Target, the HTH iclR-type domain-containing protein from Varibaculum (possibly a single domain of it): MIAVAEKRFKPGGFRRAVWEVEGAPTARFVALVLSVLADNAGFVEQPVFRVAEITGYNVRTVQRVLSRLVGAGVVQQFGLRFGAVRLIDRQSEVA

Starting binder, a nanobody: DVQLQASGGGSVQAGGSLRLSCVASQNISLFWTMGWYRQVPGSQRERVALIGSNSIAYAGSVEGRFTISRDNAKNSIYLQMNNLKPEDSAVYYCRAIGYSDYWGQGTQVTVSS

Here is the predicted structure of the unmutated complex.
């Protein structure tokens, strides 16, 4: 079980980290939408539904992109089917 | 339909402890994420603690003092609240996220100086 203390989220740091590791336009758009949806601690709850609603992508596309962002070390998954995610906004946290 | 019942609230003096419980009407292993939230009148609900299959997160203001846990056999999550402060006074809600978003009824926590 991995436990983290929530800290103030910096959306610009997250966007820079994504742009450094992710070139695909679809993934960059999903990341941008996530950065707008994130709360002050960098969490997006129910990201699959909320991102699909805003982008117009289907649920499977959003899930696939979220998995890609997790694999790239810029998003942390909380729970099955991405019940929540944490956005990684600091250089020292990027894998 | 899923029902969540939160309990364990009450009044305590600062420095005291309380343990909140949330019992679900179905197997909690089916939910994607569960958590505890709190609300002071006139403010938005804030996340206190979040638990997924392999991950836990705490609000910075409660880190080190509160512990979220899950017991799949009892279909329950818990919030152990230690070293309570007056700022922790709020109505506490449990939440389960799955195919739908479920909220329990609140339980009042009041911490006196």
């Amino acid at each position: 079980m991995i436990a983290v203390a929530e800290k103030r989220f910096k959306p610009g740091g997250f966007r820079r980290a994504v742009w450094e590791v992710e070139g695909a336009p679809t993934a960059r758009f999903v990341a941008l939408v996530l950065s707008v949806l994130a709360d002050n601690a960098g969490f997006v709850e129910q990201p699959v539904f909320r991102v699909a609603e805003i982008t117009g992508y289907n649920v499977r596309t959003v899930q696939r992109v979220l998995s890609r962002l997790v694999g790239a070390g810029v998003v942390q998954q909380f729970g099955l089917r991405f019940g929540a995610v944490r956005l990684i906004d600091r250089q020292s946290e990027v894998a | 339909d899923v029902q969540l019942q939160a309990s364990g609230g009450g009044s305590v003096q600062a420095g005291g402890s309380l343990r909140l419980s949330c019992v679900a009407s179905q197997n909690i292993s089916l939910f994607w994420t569960m958590g505890w939230y709190r609300q002071v009148p006139g403010s938005q609900r804030e996340r206190v603690a979040l638990i997924g299959s392999n991950s836990i997160a705490y609000a910075g203001s409660v880190e080190g003092r509160f512990t979220i846990s899950r017991d799949n056999a009892k279909n329950s999550i818990y919030l152990q609240m230690n070293n309570l402060k007056p700022e922790d006074s709020a109505v506490y809600y449990c939440r389960a996220i799955g195919y739908s978003d479920y909220w329990g009824q609140g339980t009042q926590v009041t911490v006196s100086s």

The site spans the target's N-terminal residues, Met1 to Glu6, a patch running from Asp39 through Phe43 and Glu45 to Phe49, and the strand and loop from Gln77 to Ala84. The nanobody meets it with all three CDRs and several framework residues. Numbering is sequential along each chain and follows no antibody scheme. All structures and binding effects here are computed, and none is measured. Each mutant is built on the best design so far, called the template, and compared with it.

L50V shortens a CDR2 side chain that rests against the target's Phe43 and Phe78. The replacement is predicted to leave the binder's hold looser than the template's. The mutant has no reliable docked position, so its contacts are unknown. Valine may be too short to reach the aromatic rings as leucine does.

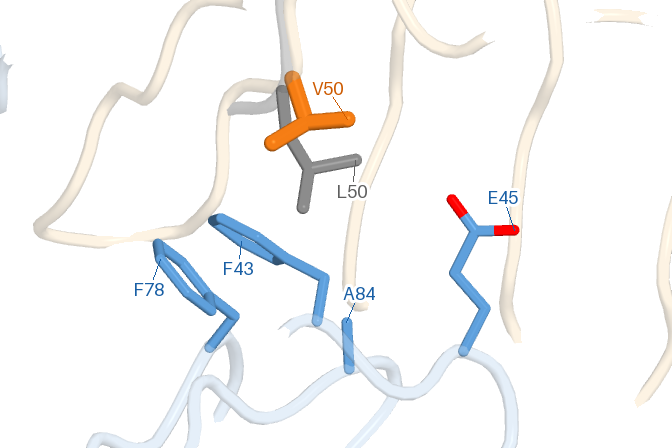
L50V near the target's Phe43 and Phe78, with the old side chain gray, the new one orange and target residues blue. Only one of the repeated predictions is pictured each time, with dashes for its possible hydrogen bonds; some don't hold up in repeat predictions, and the text doesn't count them.

S55G removes a CDR2 side chain that lies against the target's Phe78. Set against the template, this mutant is a stronger predicted binder. Gly55 only grazes the target's Met1, Ile2 and Phe78, but its neighbors rearrange. The binder's Asn54 trades a backbone hydrogen bond with Ile2 for a hydrogen bond and packing with Gln77, Thr33 bonds to the backbone of Ala84, and Trp32 lets go of Leu80. Glycine's small size and flexibility probably let the loop settle differently. S55G joins the template.

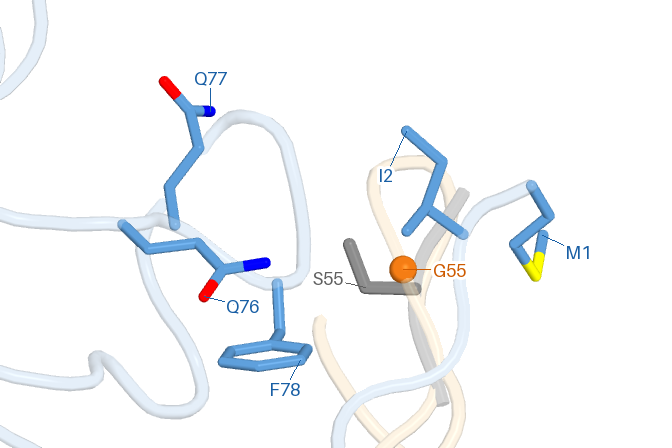
S55G with the target's Met1, Ile2, Gln77 and Phe78.

L50T puts a small polar residue where the binder's leucine touches the target's Phe43. With it present, the hold is expected to loosen sharply. No dependable pose emerges. Threonine is shaped like valine but carries a hydroxyl, so it likely adds poorly satisfied polarity to the same lack of reach.

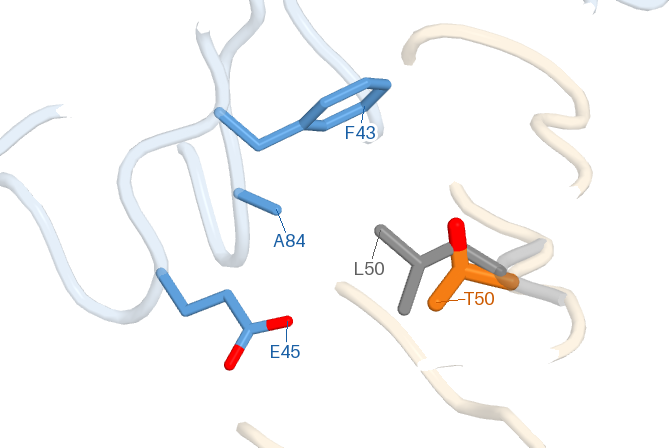
L50T, laid onto the template's pose, with the target's Phe43, Glu45 and Ala84.

A57S adds a hydroxyl to a CDR2 alanine nestled against the target's Phe43 and Phe78. With this replacement, the modelled complex seems far more loosely bound. The binder's placement becomes uncertain. A hydroxyl pressed against these rings would give up water with little in return, which may explain why so small a change costs so much.

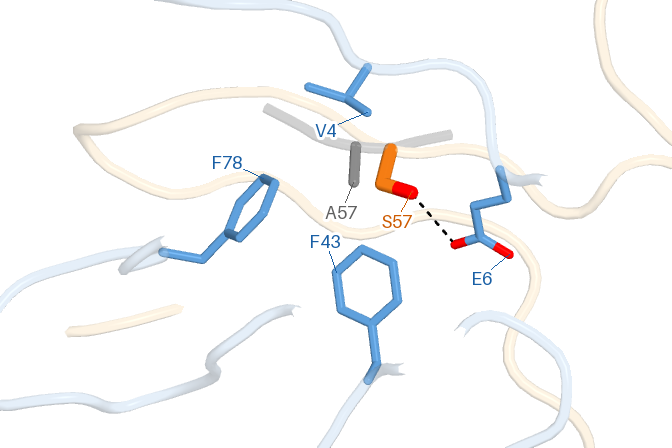
A57S with the target's Phe43 and Phe78.

Y99L replaces a CDR3 tyrosine that only brushes the target's Phe49 and Arg81. The computed outcome against the template is strongly negative for binding, and the mutant cannot be placed with confidence. Such light contacts do not explain the loss, though the ring might help shape CDR3.

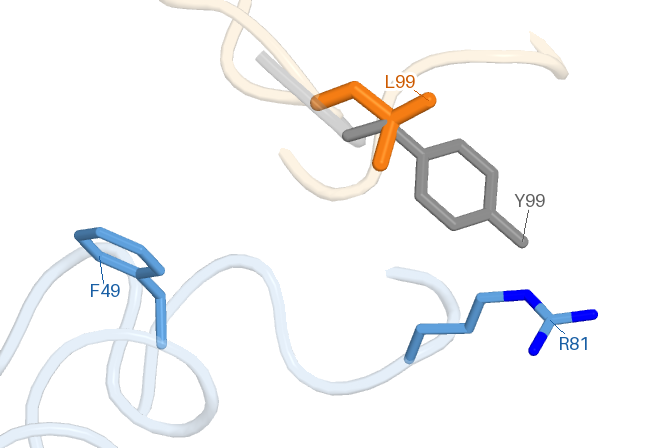
Y99L with the target's Phe49 and Arg81.

R95P replaces the CDR3 arginine that forms a salt bridge with the target's Glu45 and a hydrogen bond with Gln46. It leaves the predicted hold looser than the template's. The docking is unresolved. Proline can make neither side-chain interaction and may also distort the backbone at the base of the loop.

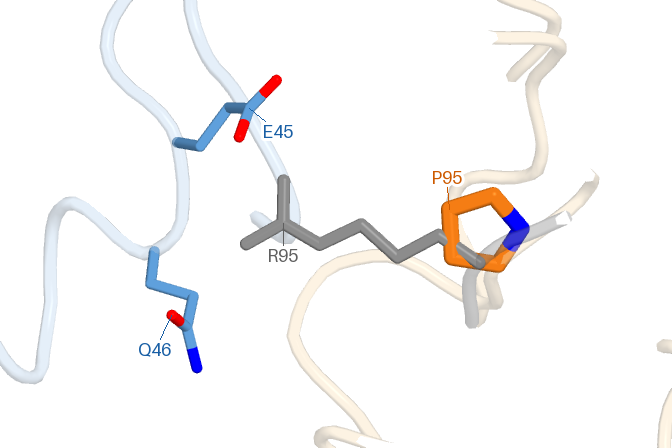
R95P with the target's Glu45 and Gln46.

N54Q, G55T and I97T come together. The binder's Asn54 lies along the target's Gln77 to Gly79, hydrogen bonding to Gln77 and the Gly79 backbone. Gly55 skims Met1, Ile2 and Phe78, and Ile97 touches Gln46 and Gly83. The triple mutant is predicted to be a much weaker binder than the template. It has no trustworthy pose, and this result alone cannot assign the loss to any one replacement.

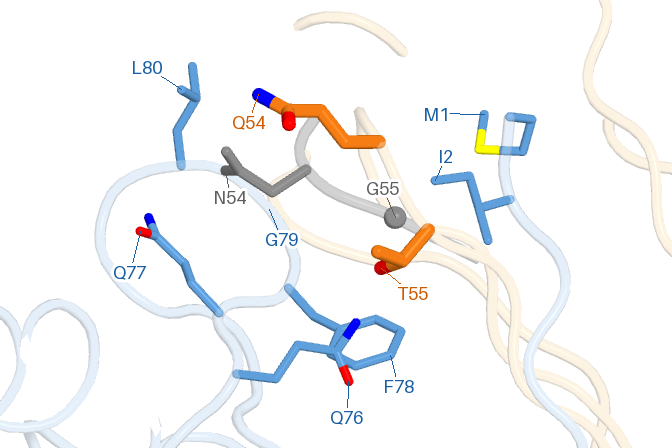
N54Q and G55T with the target's Met1, Ile2 and Gln77 to Leu80.

L50N, Y58D and A59L all alter the CDR2 region. The binder's Leu50 contacts the target's Phe43, Tyr58 covers Ala3 and pairs its backbone with Val4 and Glu6, and Ala59 just reaches Glu6. With all three present, the hold is expected to loosen greatly. No clear binding mode remains. A polar residue at 50 and an acid near the target's Glu6 are both plausible causes, but their effects cannot be separated.

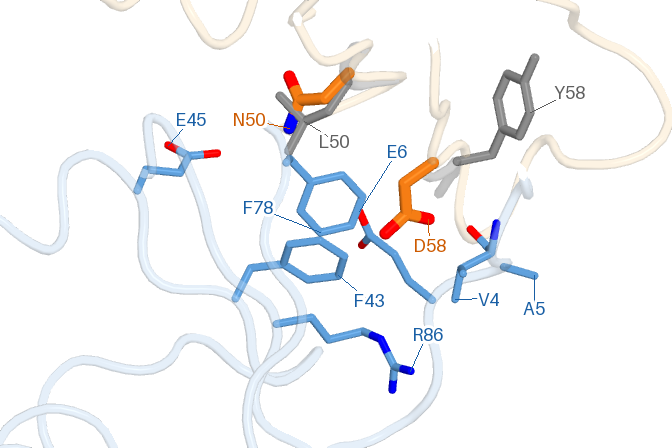
Y58D and L50N, laid onto the template's pose, with the target's Val4, Glu6, Phe43 and Glu45.

D101Y puts a large ring in place of a CDR3 aspartate that leans on the target's Gln46. The modelled complex seems much more loosely bound, and its geometry is uncertain. Tyrosine may be too bulky for the space beside Gln46.

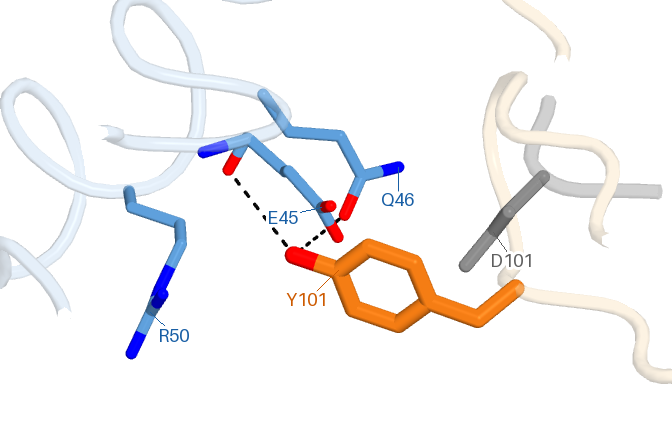
D101Y with the target's Glu45, Gln46 and Arg50.

N54Q alone lengthens the CDR2 amide that sits along the target's Gln77 to Gly79 and hydrogen bonds to Gln77 and the Gly79 backbone. The computed outcome is strongly positive for binding. Gln54 gives up those hydrogen bonds, extends its packing to Leu80 and pairs its backbone with that of Phe78. The longer side chain seems to fit this stretch better, and N54Q enters the template. The earlier loss in the triple mutant therefore probably involves G55T, I97T or both.

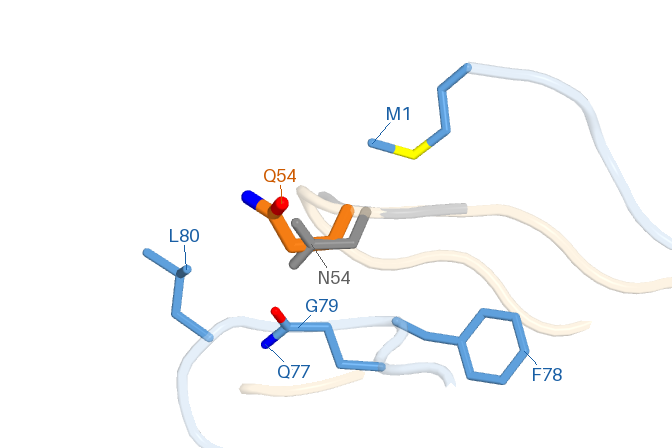
N54Q with the target's Gln77, Phe78, Gly79 and Leu80.

Y58R replaces the binder tyrosine that covers the target's Ala3 and makes backbone hydrogen bonds with Val4 and Glu6. It leaves the predicted hold far looser than the template's. Arg58 keeps the backbone bonds but loses the Ala3 contact. Strand pairing alone appears insufficient, and a flexible, charged side chain may be a poor substitute for the ring.

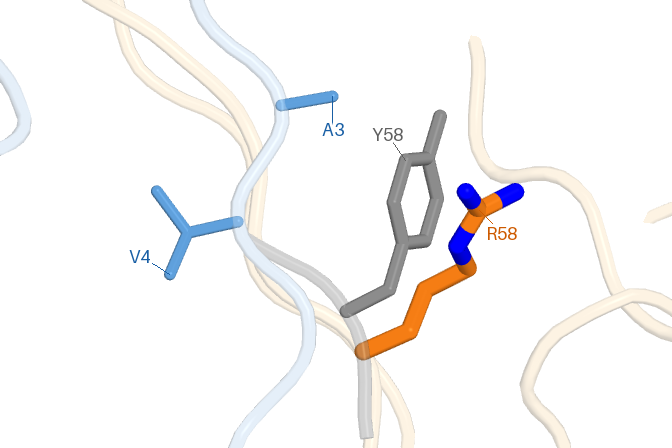
Y58R with the target's Ala3 and Val4.

W32L, A59Y and I97S touch each of the CDRs. The binder's Trp32 spreads across the target's Val48, Phe49, Arg81 and Gly83, Ala59 lightly meets Glu6, and Ile97 rests on Gln46 and Gly83. Set against the template, the mutant is a far weaker predicted binder. It finds no convincing pose. Lost nonpolar surface at 32 and 97 could be responsible, as could added bulk at 59.

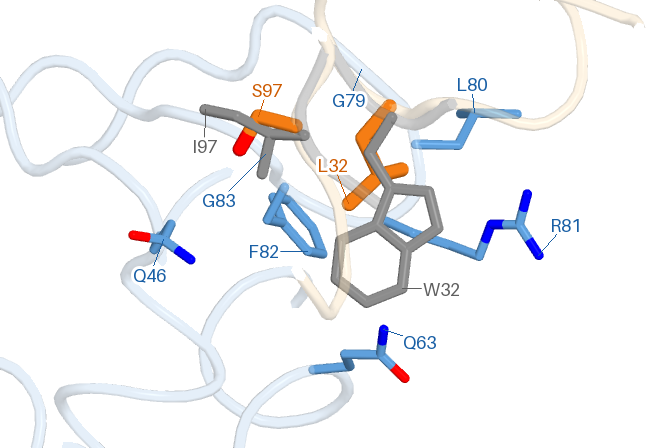
W32L and I97S, laid onto the template's pose, with the target's Gln46, Arg81 and Gly83.

Q54M swaps an amide for a thioether of similar length where the binder's glutamine runs along the target's Gln77 to Leu80 and shares a backbone bond with Phe78. With it present, the hold is expected to stay about the same. Met54 reproduces all of these contacts, suggesting that length and packing matter more here than the amide. The template keeps Gln54.

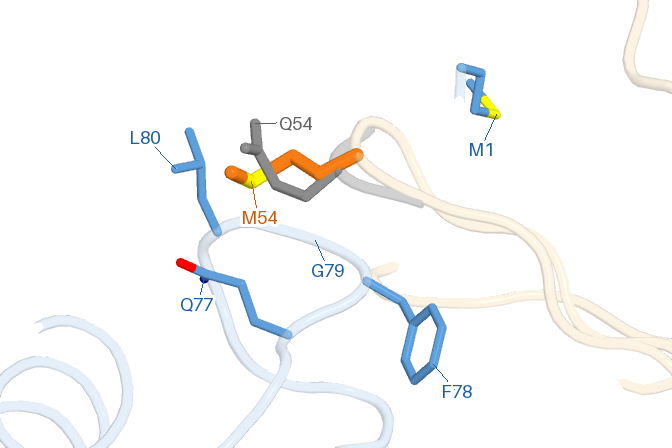
Q54M with the target's Gln77, Phe78, Gly79 and Leu80.

I56T changes a CDR2 isoleucine that lies on the target's Ala3 and pairs its backbone with Val4. The modelled complex seems far more loosely bound. No pose can be trusted. Threonine also suits a strand and could make the same backbone bond, so the loss more likely comes from a smaller, more polar side chain.

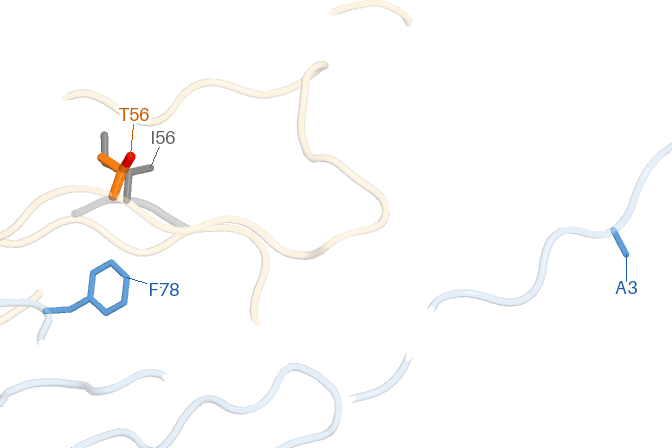
I56T with the target's Ala3 and Phe78.

F31L, T33V and D101S alter CDR1 and CDR3. The binder's Phe31 has no lasting target contact, Thr33 touches the target's Gly83 and hydrogen bonds to the backbones of Gly83 and Ala84, and Asp101 leans on Gln46. The computed outcome is positive for binding. Leu31 now meets Leu80 and Arg81, Val33 gives up the hydrogen bonds and contacts Phe78 and Gly83, and Ser101 stays against Gln46. Added nonpolar contact may help, as may removing an acid near the target's Glu45, but no replacement can be credited alone. All three pass into the template.

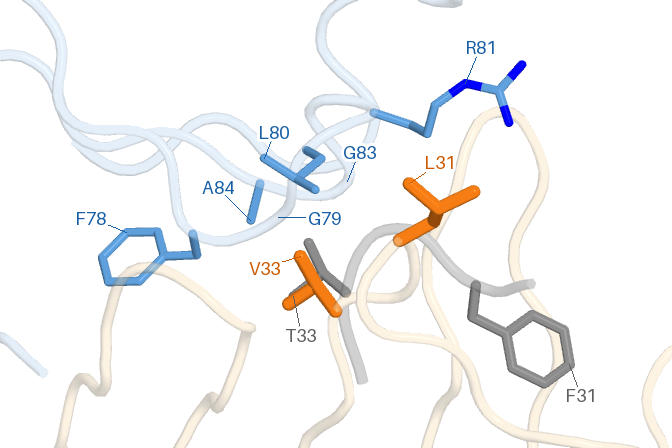
T33V and F31L with the target's Phe78, Leu80, Arg81 and Gly83.

S100F enlarges a CDR3 serine that only skirts the target's Gln46. It leaves the predicted hold much as it was. Phe100 reaches the target's Phe49, and the binder's Ser101 gains a hydrogen bond to Gln46. The contacts do not explain why these additions bring no benefit. The template keeps Ser100.

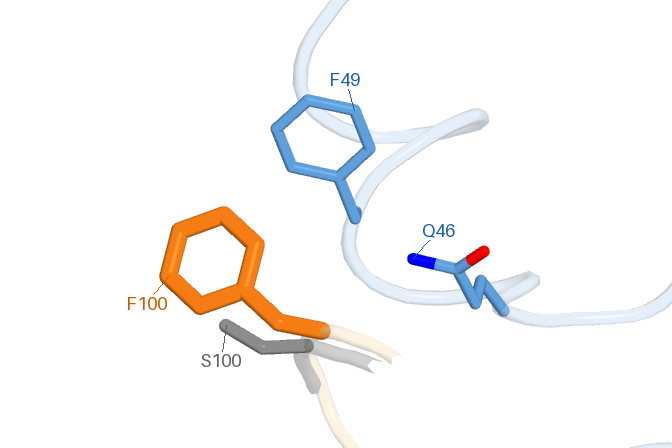
S100F with the target's Gln46 and Phe49.

Q54D, G55E and S101P bring two acids into CDR2 and a proline into CDR3. The binder's Gln54 contacts the target's Gln77, Phe78 and Leu80, with a backbone bond to Phe78. Gly55 grazes Met1, Ile2 and Phe78, and Ser101 touches Gln46. This mutant is predicted to be a much weaker binder than the template. Asp54 makes no stable contact, Glu55 meets Phe78 and bonds to the Gly79 backbone, and Pro101 remains on Gln46. The binder's Ile97 gains contact with the target's Glu45, but Tyr37 loses its packing there, Arg47 loses its salt bridge to it, and Ser53 loses its backbone bond with Phe78. The disruption seems to spread across the interface, with no single cause isolated.

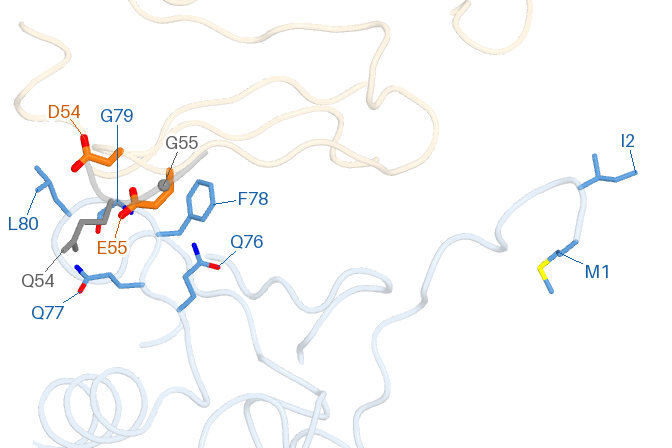
Q54D and G55E with the target's Met1, Ile2 and Gln77 to Leu80.

The best design carries F31L, T33V, N54Q, S55G and D101S. It has a confidently modelled interface and is predicted to bind far better than the starting nanobody.

Final sequence: DVQLQASGGGSVQAGGSLRLSCVASQNISLLWVMGWYRQVPGSQRERVALIGSQGIAYAGSVEGRFTISRDNAKNSIYLQMNNLKPEDSAVYYCRAIGYSSYWGQGTQVTVSS

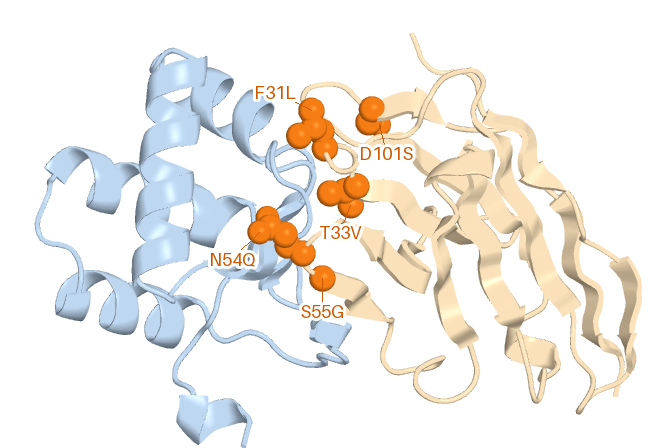
The whole final complex, with the target pale blue, the binder pale orange and side chains that differ from the start as orange spheres.

For this target, the predictions favor a binder whose CDR2 pairs backbone to backbone with two stretches: Ile56 and Tyr58 with the target's Ile2 and Val4, and Ser53 and Gln54 with its Phe78. Side chains matter here too. The preferred ones are a long, uncharged residue at 54, either glutamine or methionine, glycine at 55, isoleucine at 56 and tyrosine at 58. The target's Phe43 and Phe78 call for nonpolar partners of matching size, leucine at 50 and alanine at 57.

The acidic patch is met by the binder's Arg47, which forms salt bridges with the target's Asp39 and Glu45, and by Arg95 and Tyr37, which also engage Glu45. Of these, only Arg95 is tested by replacement. Tyrosine is favored at 99, where in the final model it lies against the target's Val48, Phe49 and Val59. Leu31 and Val33 along the target's Phe78 to Gly83, together with a small Ser101 beside Gln46, are supported only as a set.

The predictions argue against shortening Leu50, adding hydroxyls at 50, 56 or 57, and placing arginine at 58, proline at 95, leucine at 99 or tyrosine at 101. Acids at 54 and 55 and polar residues at 97 appear only in unfavorable combinations, so the case against them is less certain.